The target is the addiction module toxin RelE, from an unclassified member of the Acidobacteriota.

Target sequence: MSWTVSYTETAAKAIRKLDPQVKARVRAAIDALREDPHRGKSLQLTLKGLYSWRTGDWRILYRIEAQKIQILVITVGHRREVYDRIRELLK

Starting nanobody, numbered sequentially along the chain: EVQLAESGGGLVEPGGSLRLSCAASGRISGILAMGWGRQAPGKQRELVATISSGGRAQYVDSVKGRFTISRDNAKNTVYLQMNSLKPEDTAVYYCNALWVDEDYDFYYSWGQGTQVTVSS

Predicted structure:
Amino acid sequence: MSWTVSYTETAAKAIRKLDPQVKARVRAAIDALREDPHRGKSLQLTLKGLYSWRTGDWRILYRIEAQKIQILVITVGHRREVYDRIRELLK
Amino acid sequence: EVQLAESGGGLVEPGGSLRLSCAASGRISGILAMGWGRQAPGKQRELVATISSGGRAQYVDSVKGRFTISRDNAKNTVYLQMNSLKPEDTAVYYCNALWVDEDYDFYYSWGQGTQVTVSS
């Protein structure tokens, strides 16, 4: 089963700003989730439906929309930036 | 690297109260949230209550108004005050924590569990 991938405006902007090599790595990591989106780390204890997937120093936050067989990429960023975003969401 | 220790379980009559405690140790500076889950015999573990590092609490509908989660940040301890207990609340209660390591990788830790039995 292959899942479709969609992006928030925030995620699309973040990906567009990446250097070409990093952008390619991030896209390959996202493509790996299409085979099994549950490979990422679940944050659902306090952030329901949210997952984190990594490639090197980069993190991909996403949701799994099972009824649509869809992965929604929420944001992409350097590991510290994504951590700061999650910390803000938990305030 | 986060260790969790629960206490406070026991046997109580319907309508009674219990207070569960969960002390965190290890990499406590990385804890983003803590909470409680429970597992009744023959059933899947379910979330009960969570509290974020900022103090924001959430509950499942079946315990709203009866259970209160709270946090003592100085002691890195969370509590679950359980009032108006019902036989349906009988389960092993597990403390849990969402935390990050120094590489900003996310982990869950779970405690060993503490038994709560509500029976006349």

All structures and effects on binding described here are computed, not measured.

## Design 1: position 50

Binding after the substitution Thr50 to Asn, in the binder's CDR2, is predicted to be about the same. Threonine rests against Leu45 and Thr46 in a target loop, whereas asparagine only grazes target Leu45 and Leu47. Giving up that packing costs little, which suggests that threonine contributes only modestly. The starting nanobody remains the running best.

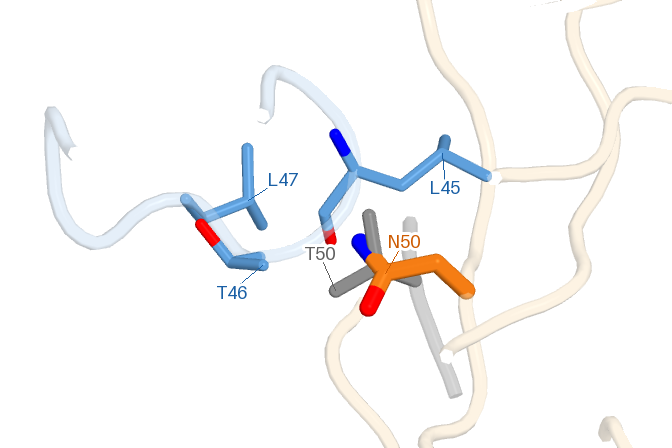
Thr50 to Asn beside target Leu45, Thr46 and Leu47, with the old side chain in gray, the new one in orange and target residues in blue. Throughout, dashed lines are the polar contacts of just the one model drawn; some don't hold up in repeat predictions, and the text doesn't count them.

## Design 2: position 105

The Asp105 to Ala variant, altered in CDR3, is predicted to bind about as strongly as the running best. Aspartate forms salt bridges with Arg54 and Arg59 on the target's strands, while alanine hardly reaches either. The charge pairs look dispensable, perhaps because their attraction largely offsets the cost of shedding water. Asp105 stays.

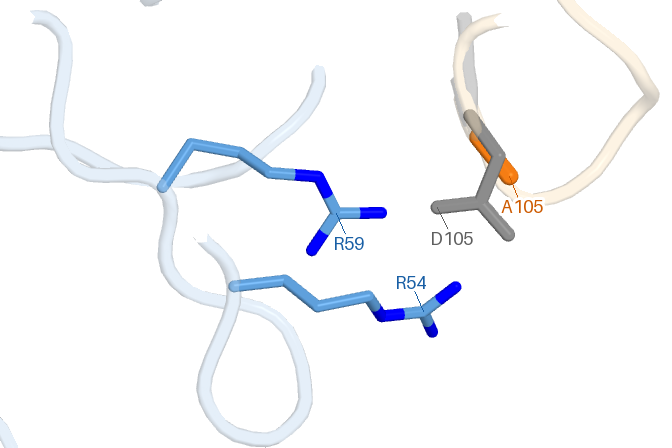
Asp105 to Ala with target Arg54 and Arg59.

## Design 3: positions 50 and 106

With Thr50 to Tyr in CDR2 and Phe106 to His in CDR3, the binder's predicted affinity falls. In the running best, Phe106 lies against target Leu43, Ser52 and Ile86, and its backbone hydrogen-bonds to target Lys41. The variant cannot be placed reliably on the target, so its contacts are unknown and neither substitution can be singled out. Both are dropped.

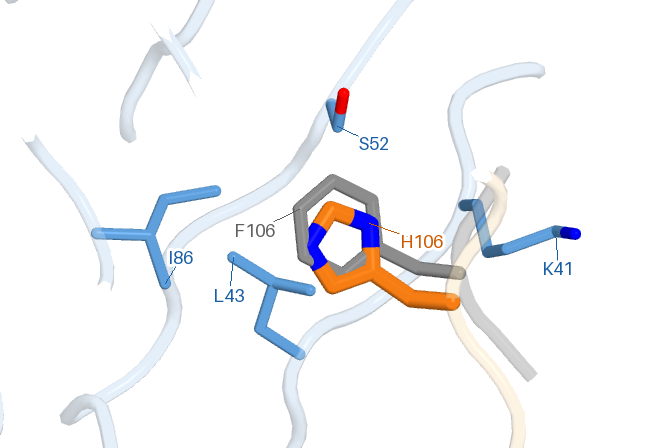
Phe106 to His with target Lys41, Leu43, Ser52 and Ile86.

## Design 4: positions 56 and 106

Binding after Arg56 to Trp in CDR2, combined with Phe106 to His, is predicted to be much weaker. Arg56 makes only glancing contact with target Lys91, and again the variant has no dependable binding geometry. Suspicion falls on the histidine shared with design 3, although neither design isolates it. The running best is unchanged.

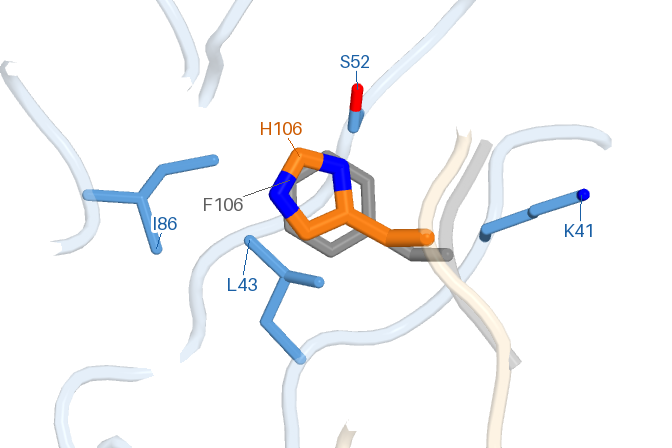
Phe106 to His among target Lys41, Leu43, Ser52 and Ile86.

## Design 5: position 106

The Phe106 to Tyr variant is expected to bind much more strongly. Tyrosine keeps the backbone hydrogen bond to target Lys41 and the packing against target Leu43, Ser52 and Ile86. Elsewhere, Leu32 in the binder's CDR1 gains contact with target Arg87. The added hydroxyl shows no hydrogen bond of its own, so the contacts do not explain the size of the gain. This design becomes the running best.

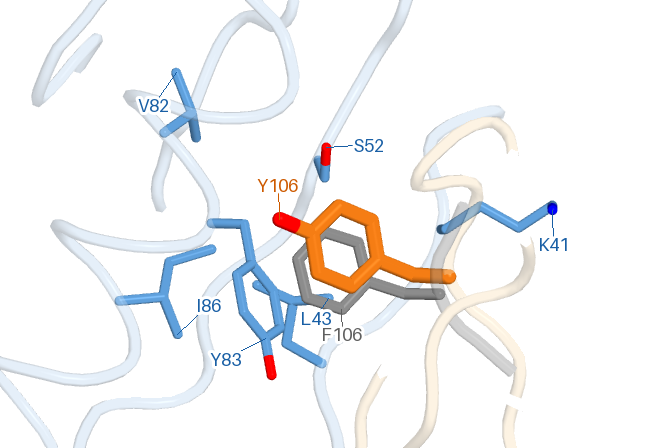
Phe106 to Tyr with target Lys41, Leu43, Ser52, Val82, Tyr83 and Ile86.

## Design 6: position 106

When the binder carries Tyr106 to His, its computed affinity falls sharply. No reliable arrangement of the complex emerges, and this time histidine is the only change. Its smaller, more polar ring is probably a poor partner for target Leu43 and Ile86, which may also account for designs 3 and 4. Tyr106 stays.

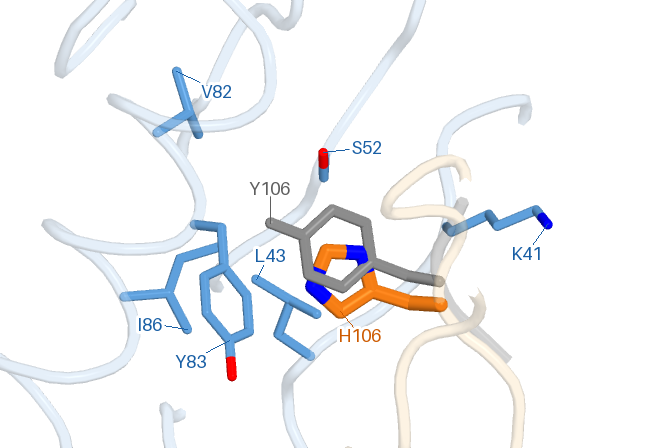
Tyr106 to His with target Lys41, Leu43, Ser52, Val82, Tyr83 and Ile86.

## Design 7: positions 53 and 98

Binding after Ser53 to Arg in CDR2 and Leu98 to Ile in CDR3 is predicted to be much weaker. Ser53 only brushes target Arg87 and Leu90, but arginine puts a positive charge close to Arg87. Ile98 keeps leucine's contact with target Leu43 and adds Leu45, and binder Tyr108 gains packing and a hydrogen bond at target Ser42. Meanwhile, binder Leu32 loses its hold on Tyr83, Ile86 and Arg87 in the target's C-terminal helix. Repulsion that loosens this side of the interface is plausible, but the substitutions are not tested separately. Neither is kept.

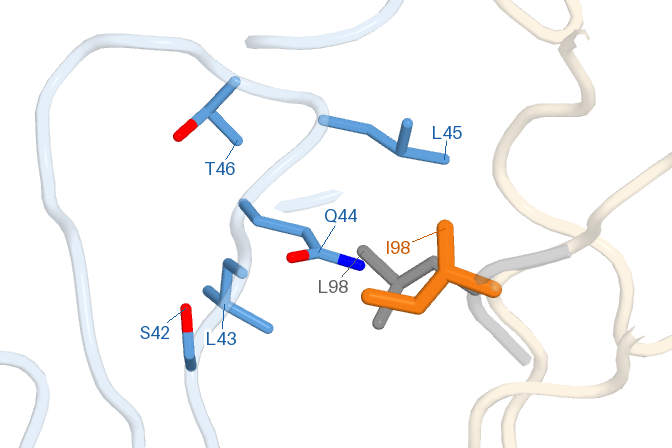
Leu98 to Ile beside the target loop from Ser42 to Thr46.

## Design 8: position 53

The Ser53 to Pro variant is expected to bind less strongly. Proline makes no lasting contact with the target. Binder Thr50 and Gln58 now touch target Leu47, and Gln58 hydrogen-bonds to the backbone of target Thr46. Since serine's own contacts are marginal, the loss may come from proline constraining the CDR2 backbone. Ser53 is retained.

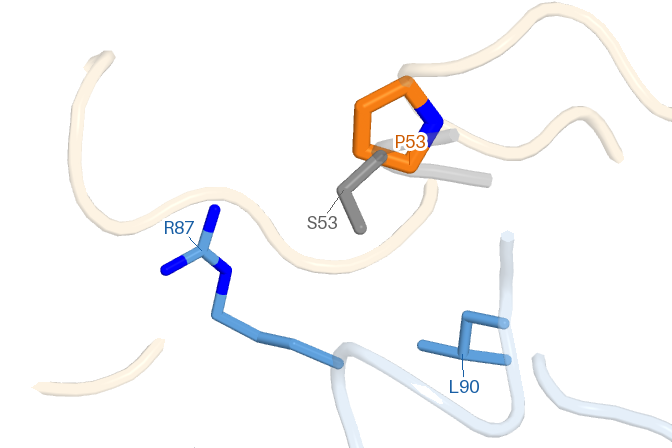
Ser53 to Pro near target Arg87 and Leu90.

## Design 9: positions 52 and 103

With Ser52 to Leu in CDR2 and Asp103 to Asn in CDR3, the binder's predicted affinity rises. Position 52 trades a hydrogen bond to the backbone of target Leu90 for nonpolar contact with that residue. Asn103 gives up the salt bridge to target Arg79 but keeps its backbone hydrogen bond to target Arg59. Binder Gln58 and Leu98 also gain contact with target Leu47 and Leu45, respectively. Pairing two leucines is chemically sensible, but this design cannot divide the credit. Both substitutions enter the running best.

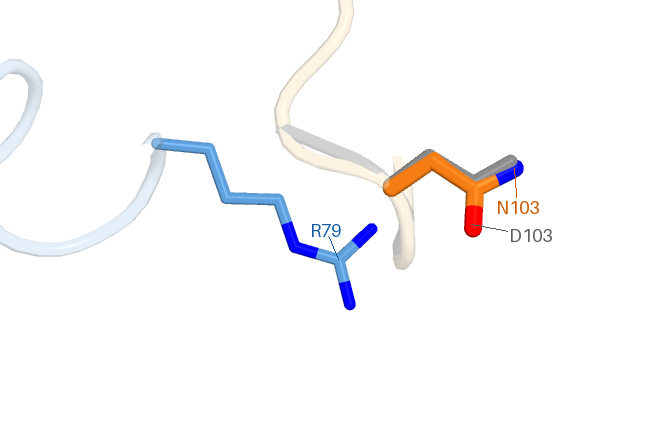
Asp103 to Asn beside target Arg79.

## Design 10: position 50

Binding after Thr50 to Lys is predicted to be stronger. Lysine preserves the contact with target Leu45 and adds a hydrogen bond to the backbone of Thr46. Binder Arg56 also gains a hydrogen bond to the backbone of target Leu90, while the contacts that Gln58 and Leu98 gained in design 9 disappear. Lysine probably suits this loop because its long hydrocarbon stem can lie along Leu45 while its amine reaches a backbone oxygen. This is the new running best.

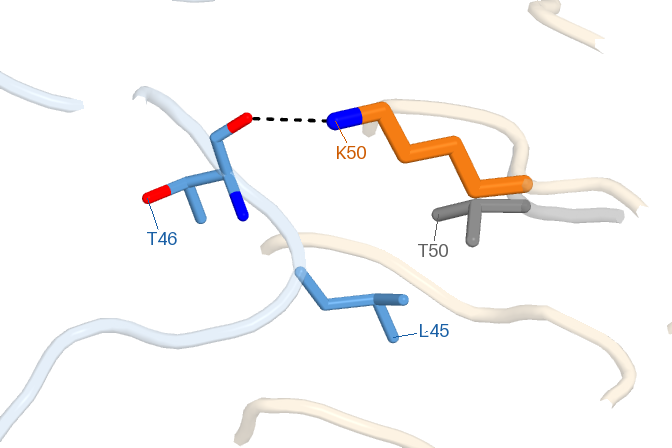
Thr50 to Lys with target Leu45 and Thr46.

## Design 11: positions 30 and 32

The variant with Gly30 to Leu and Leu32 to Val, both in CDR1, is expected to bind much less strongly. Gly30 skims target Tyr83, and leucine there finds no stable partner. The shorter Val32 still meets target Tyr83, Arg87 and Leu90 but no longer reaches Ile86, and binder Arg56 loses its hydrogen bond to Leu90. Thinner packing on the helix or the loss of glycine's flexibility could be responsible. Both substitutions are dropped.

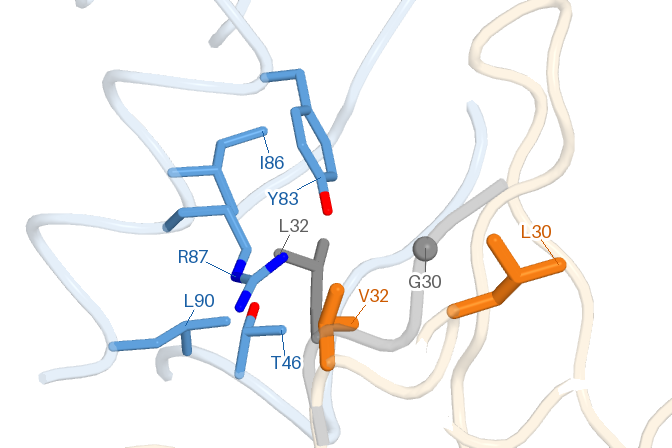
Gly30 to Leu and Leu32 to Val with target Thr46, Tyr83, Ile86, Arg87 and Leu90.

## Design 12: position 50

Lys50 to Phe lowers the binder's computed affinity. The ring sits against target Leu45 and Leu47 but cannot replace lysine's hydrogen bond to the Thr46 backbone. Binder Arg56 also loses a hydrogen bond to the backbone of target Lys91 and comes close to the like charge of target Lys48. Nonpolar bulk alone seems a poor substitute for a long side chain with a donor at its tip. Lys50 stays.

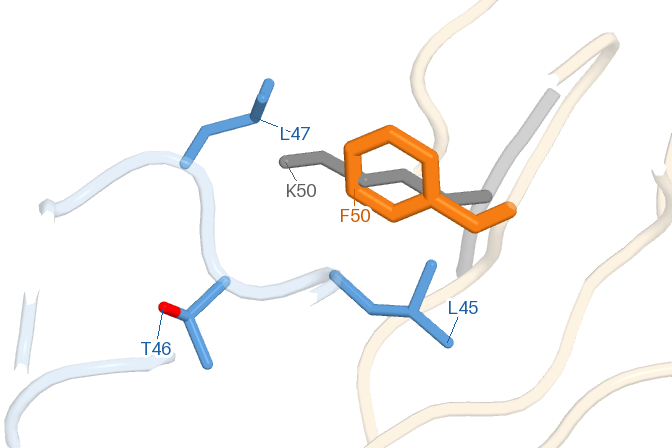
Lys50 to Phe with target Leu45, Thr46 and Leu47.

## Design 13: positions 33 and 103

Binding after Ala33 to Pro in CDR1 and Asn103 to Asp is predicted to be much weaker. Asp103 restores the salt bridge to target Arg79, and binder Asp105 gains one with target Lys41. Position 33 shifts its contact from target Leu45 to Thr46, while binder Lys50 moves its hydrogen bond from the Thr46 backbone to that of Leu45. Binder Asn96 loses contact with Leu45, and Arg56 loses its bond to target Leu90. The added charge pairs apparently cannot offset this rearrangement. Neither substitution is kept.

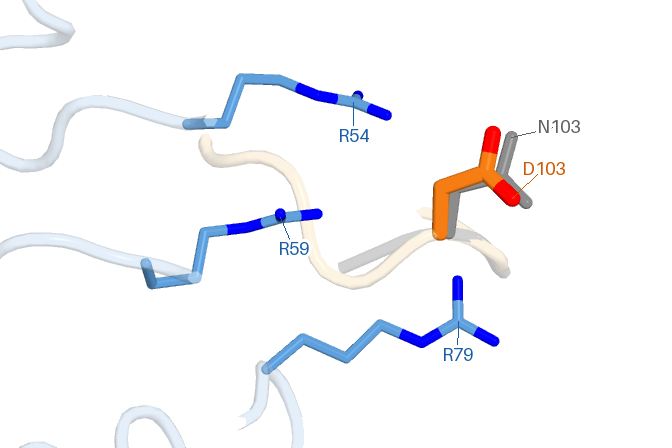
Asn103 to Asp with target Arg54, Arg59 and Arg79.

## Design 14: position 103

The variant with Asn103 to Asp alone is predicted to bind about as strongly as the running best. The salt bridge to target Arg79 returns and the backbone bond to target Arg59 persists, while binder Tyr104 loses its hydrogen bond to target Arg80. Charge at position 103 thus seems to matter little. This points to Pro33 as the main liability in design 13 and, less directly, to Leu52 as the useful change in design 9. Asn103 stays.

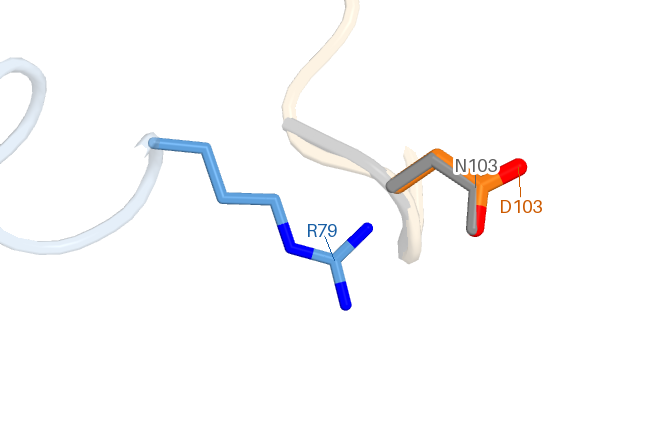
Asn103 to Asp beside target Arg79.

## Design 15: position 106

With Tyr106 to Ser, the binder's predicted affinity falls. In the running best, the ring spans target Leu43, Ser52, Tyr83 and Ile86, whereas serine leaves only a backbone hydrogen bond to target Lys41. Binder Asn103 gains a hydrogen bond to target Arg79, but Leu32, Arg56 and Tyr104 lose interactions with target Arg87, Leu90 and Arg59, respectively. A hydroxyl without the ring appears insufficient to fill this site, and Tyr106 is retained.

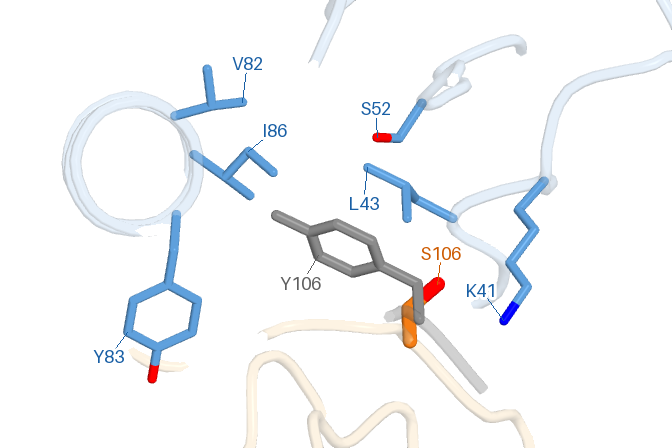
Tyr106 to Ser with target Lys41, Leu43, Ser52, Val82, Tyr83 and Ile86.

## Design 16: position 52

Binding after Leu52 to Thr is predicted to be about the same. Threonine maintains the packing against target Leu90 and adds a hydrogen bond to its backbone, as the original serine had. Nonpolar contact with Leu90 may be what counts, and either side chain supplies it. The running best keeps Leu52.

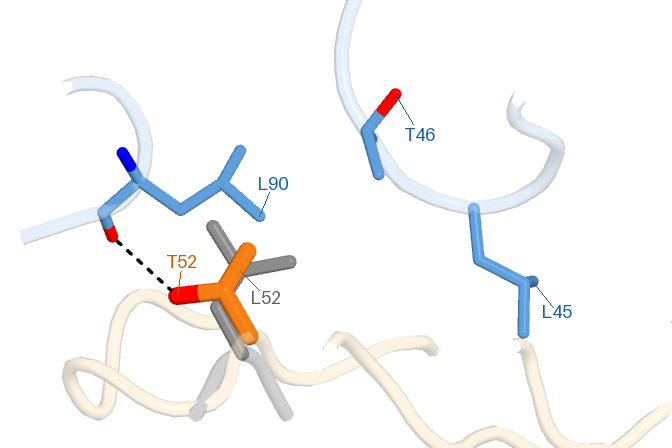
Leu52 to Thr with target Leu45, Thr46 and Leu90.

## Design 17: position 96

The Asn96 to Val variant, altered at the base of CDR3, is expected to bind about as strongly. Both side chains touch target Leu45. Binder Ala33 gains contact with target Thr46, and Lys50 adds hydrogen bonds to the backbone of target Gln44 and Leu45. On the helix, however, binder Leu32 loses Tyr83 and Ile86, and Leu52 loses Leu90. Gains at the loop may cancel losses at the helix. Asn96 stays.

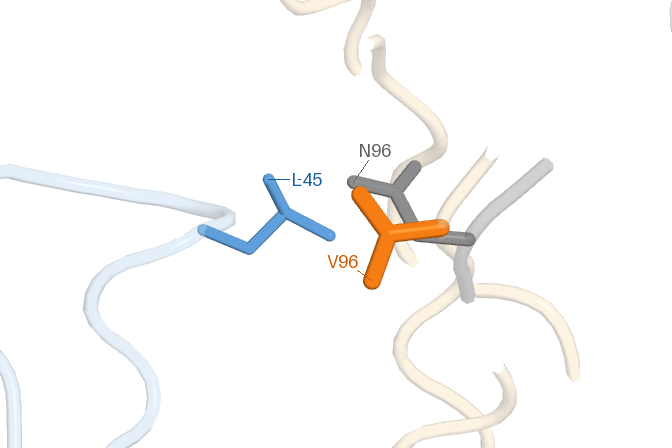
Asn96 to Val beside target Leu45.

## What the predictions favor

The best design overall is design 10, which carries Thr50 to Lys, Ser52 to Leu, Asp103 to Asn and Phe106 to Tyr. It is predicted to bind much more strongly than the starting nanobody, with a confidently modelled interface.

Final sequence: EVQLAESGGGLVEPGGSLRLSCAASGRISGILAMGWGRQAPGKQRELVAKILSGGRAQYVDSVKGRFTISRDNAKNTVYLQMNSLKPEDTAVYYCNALWVDENYDYYYSWGQGTQVTVSS

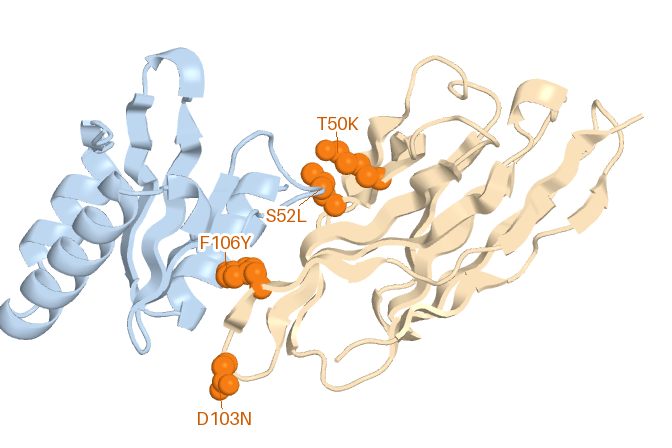
The whole final complex, with the target in pale blue, the binder in pale orange and the side chains that differ from the start as orange spheres.

The predictions favor a binder that holds both the target's Leu43–Thr46 loop and its helix from Tyr83 to Leu90. Binder position 106 bridges the two and wants a large aromatic side chain, with tyrosine well ahead of phenylalanine. At the loop, Lys50 combines packing on target Leu45 with a hydrogen bond to the Thr46 backbone, supported by binder Ala33, Leu47, Leu98 and Tyr108, and by asparagine or valine at 96. At the helix, the favored arrangement has binder Leu32 lying across the nonpolar face and leucine or threonine at 52 against target Leu90. Binder Arg56 bonds to the backbone at the helix's end, while Val100 and Tyr104 cover target Tyr83, although none of these is tested alone.

Salt bridges to the target's arginines appear optional, since removing the charge at binder position 105 or restoring it at 103 leaves predicted binding about the same. The predictions argue against histidine or serine at 106, phenylalanine at 50, and proline at 53 and probably at 33. On the weaker evidence of paired substitutions, they also discourage placing a positive charge near target Arg87, and shortening Leu32 while replacing Gly30.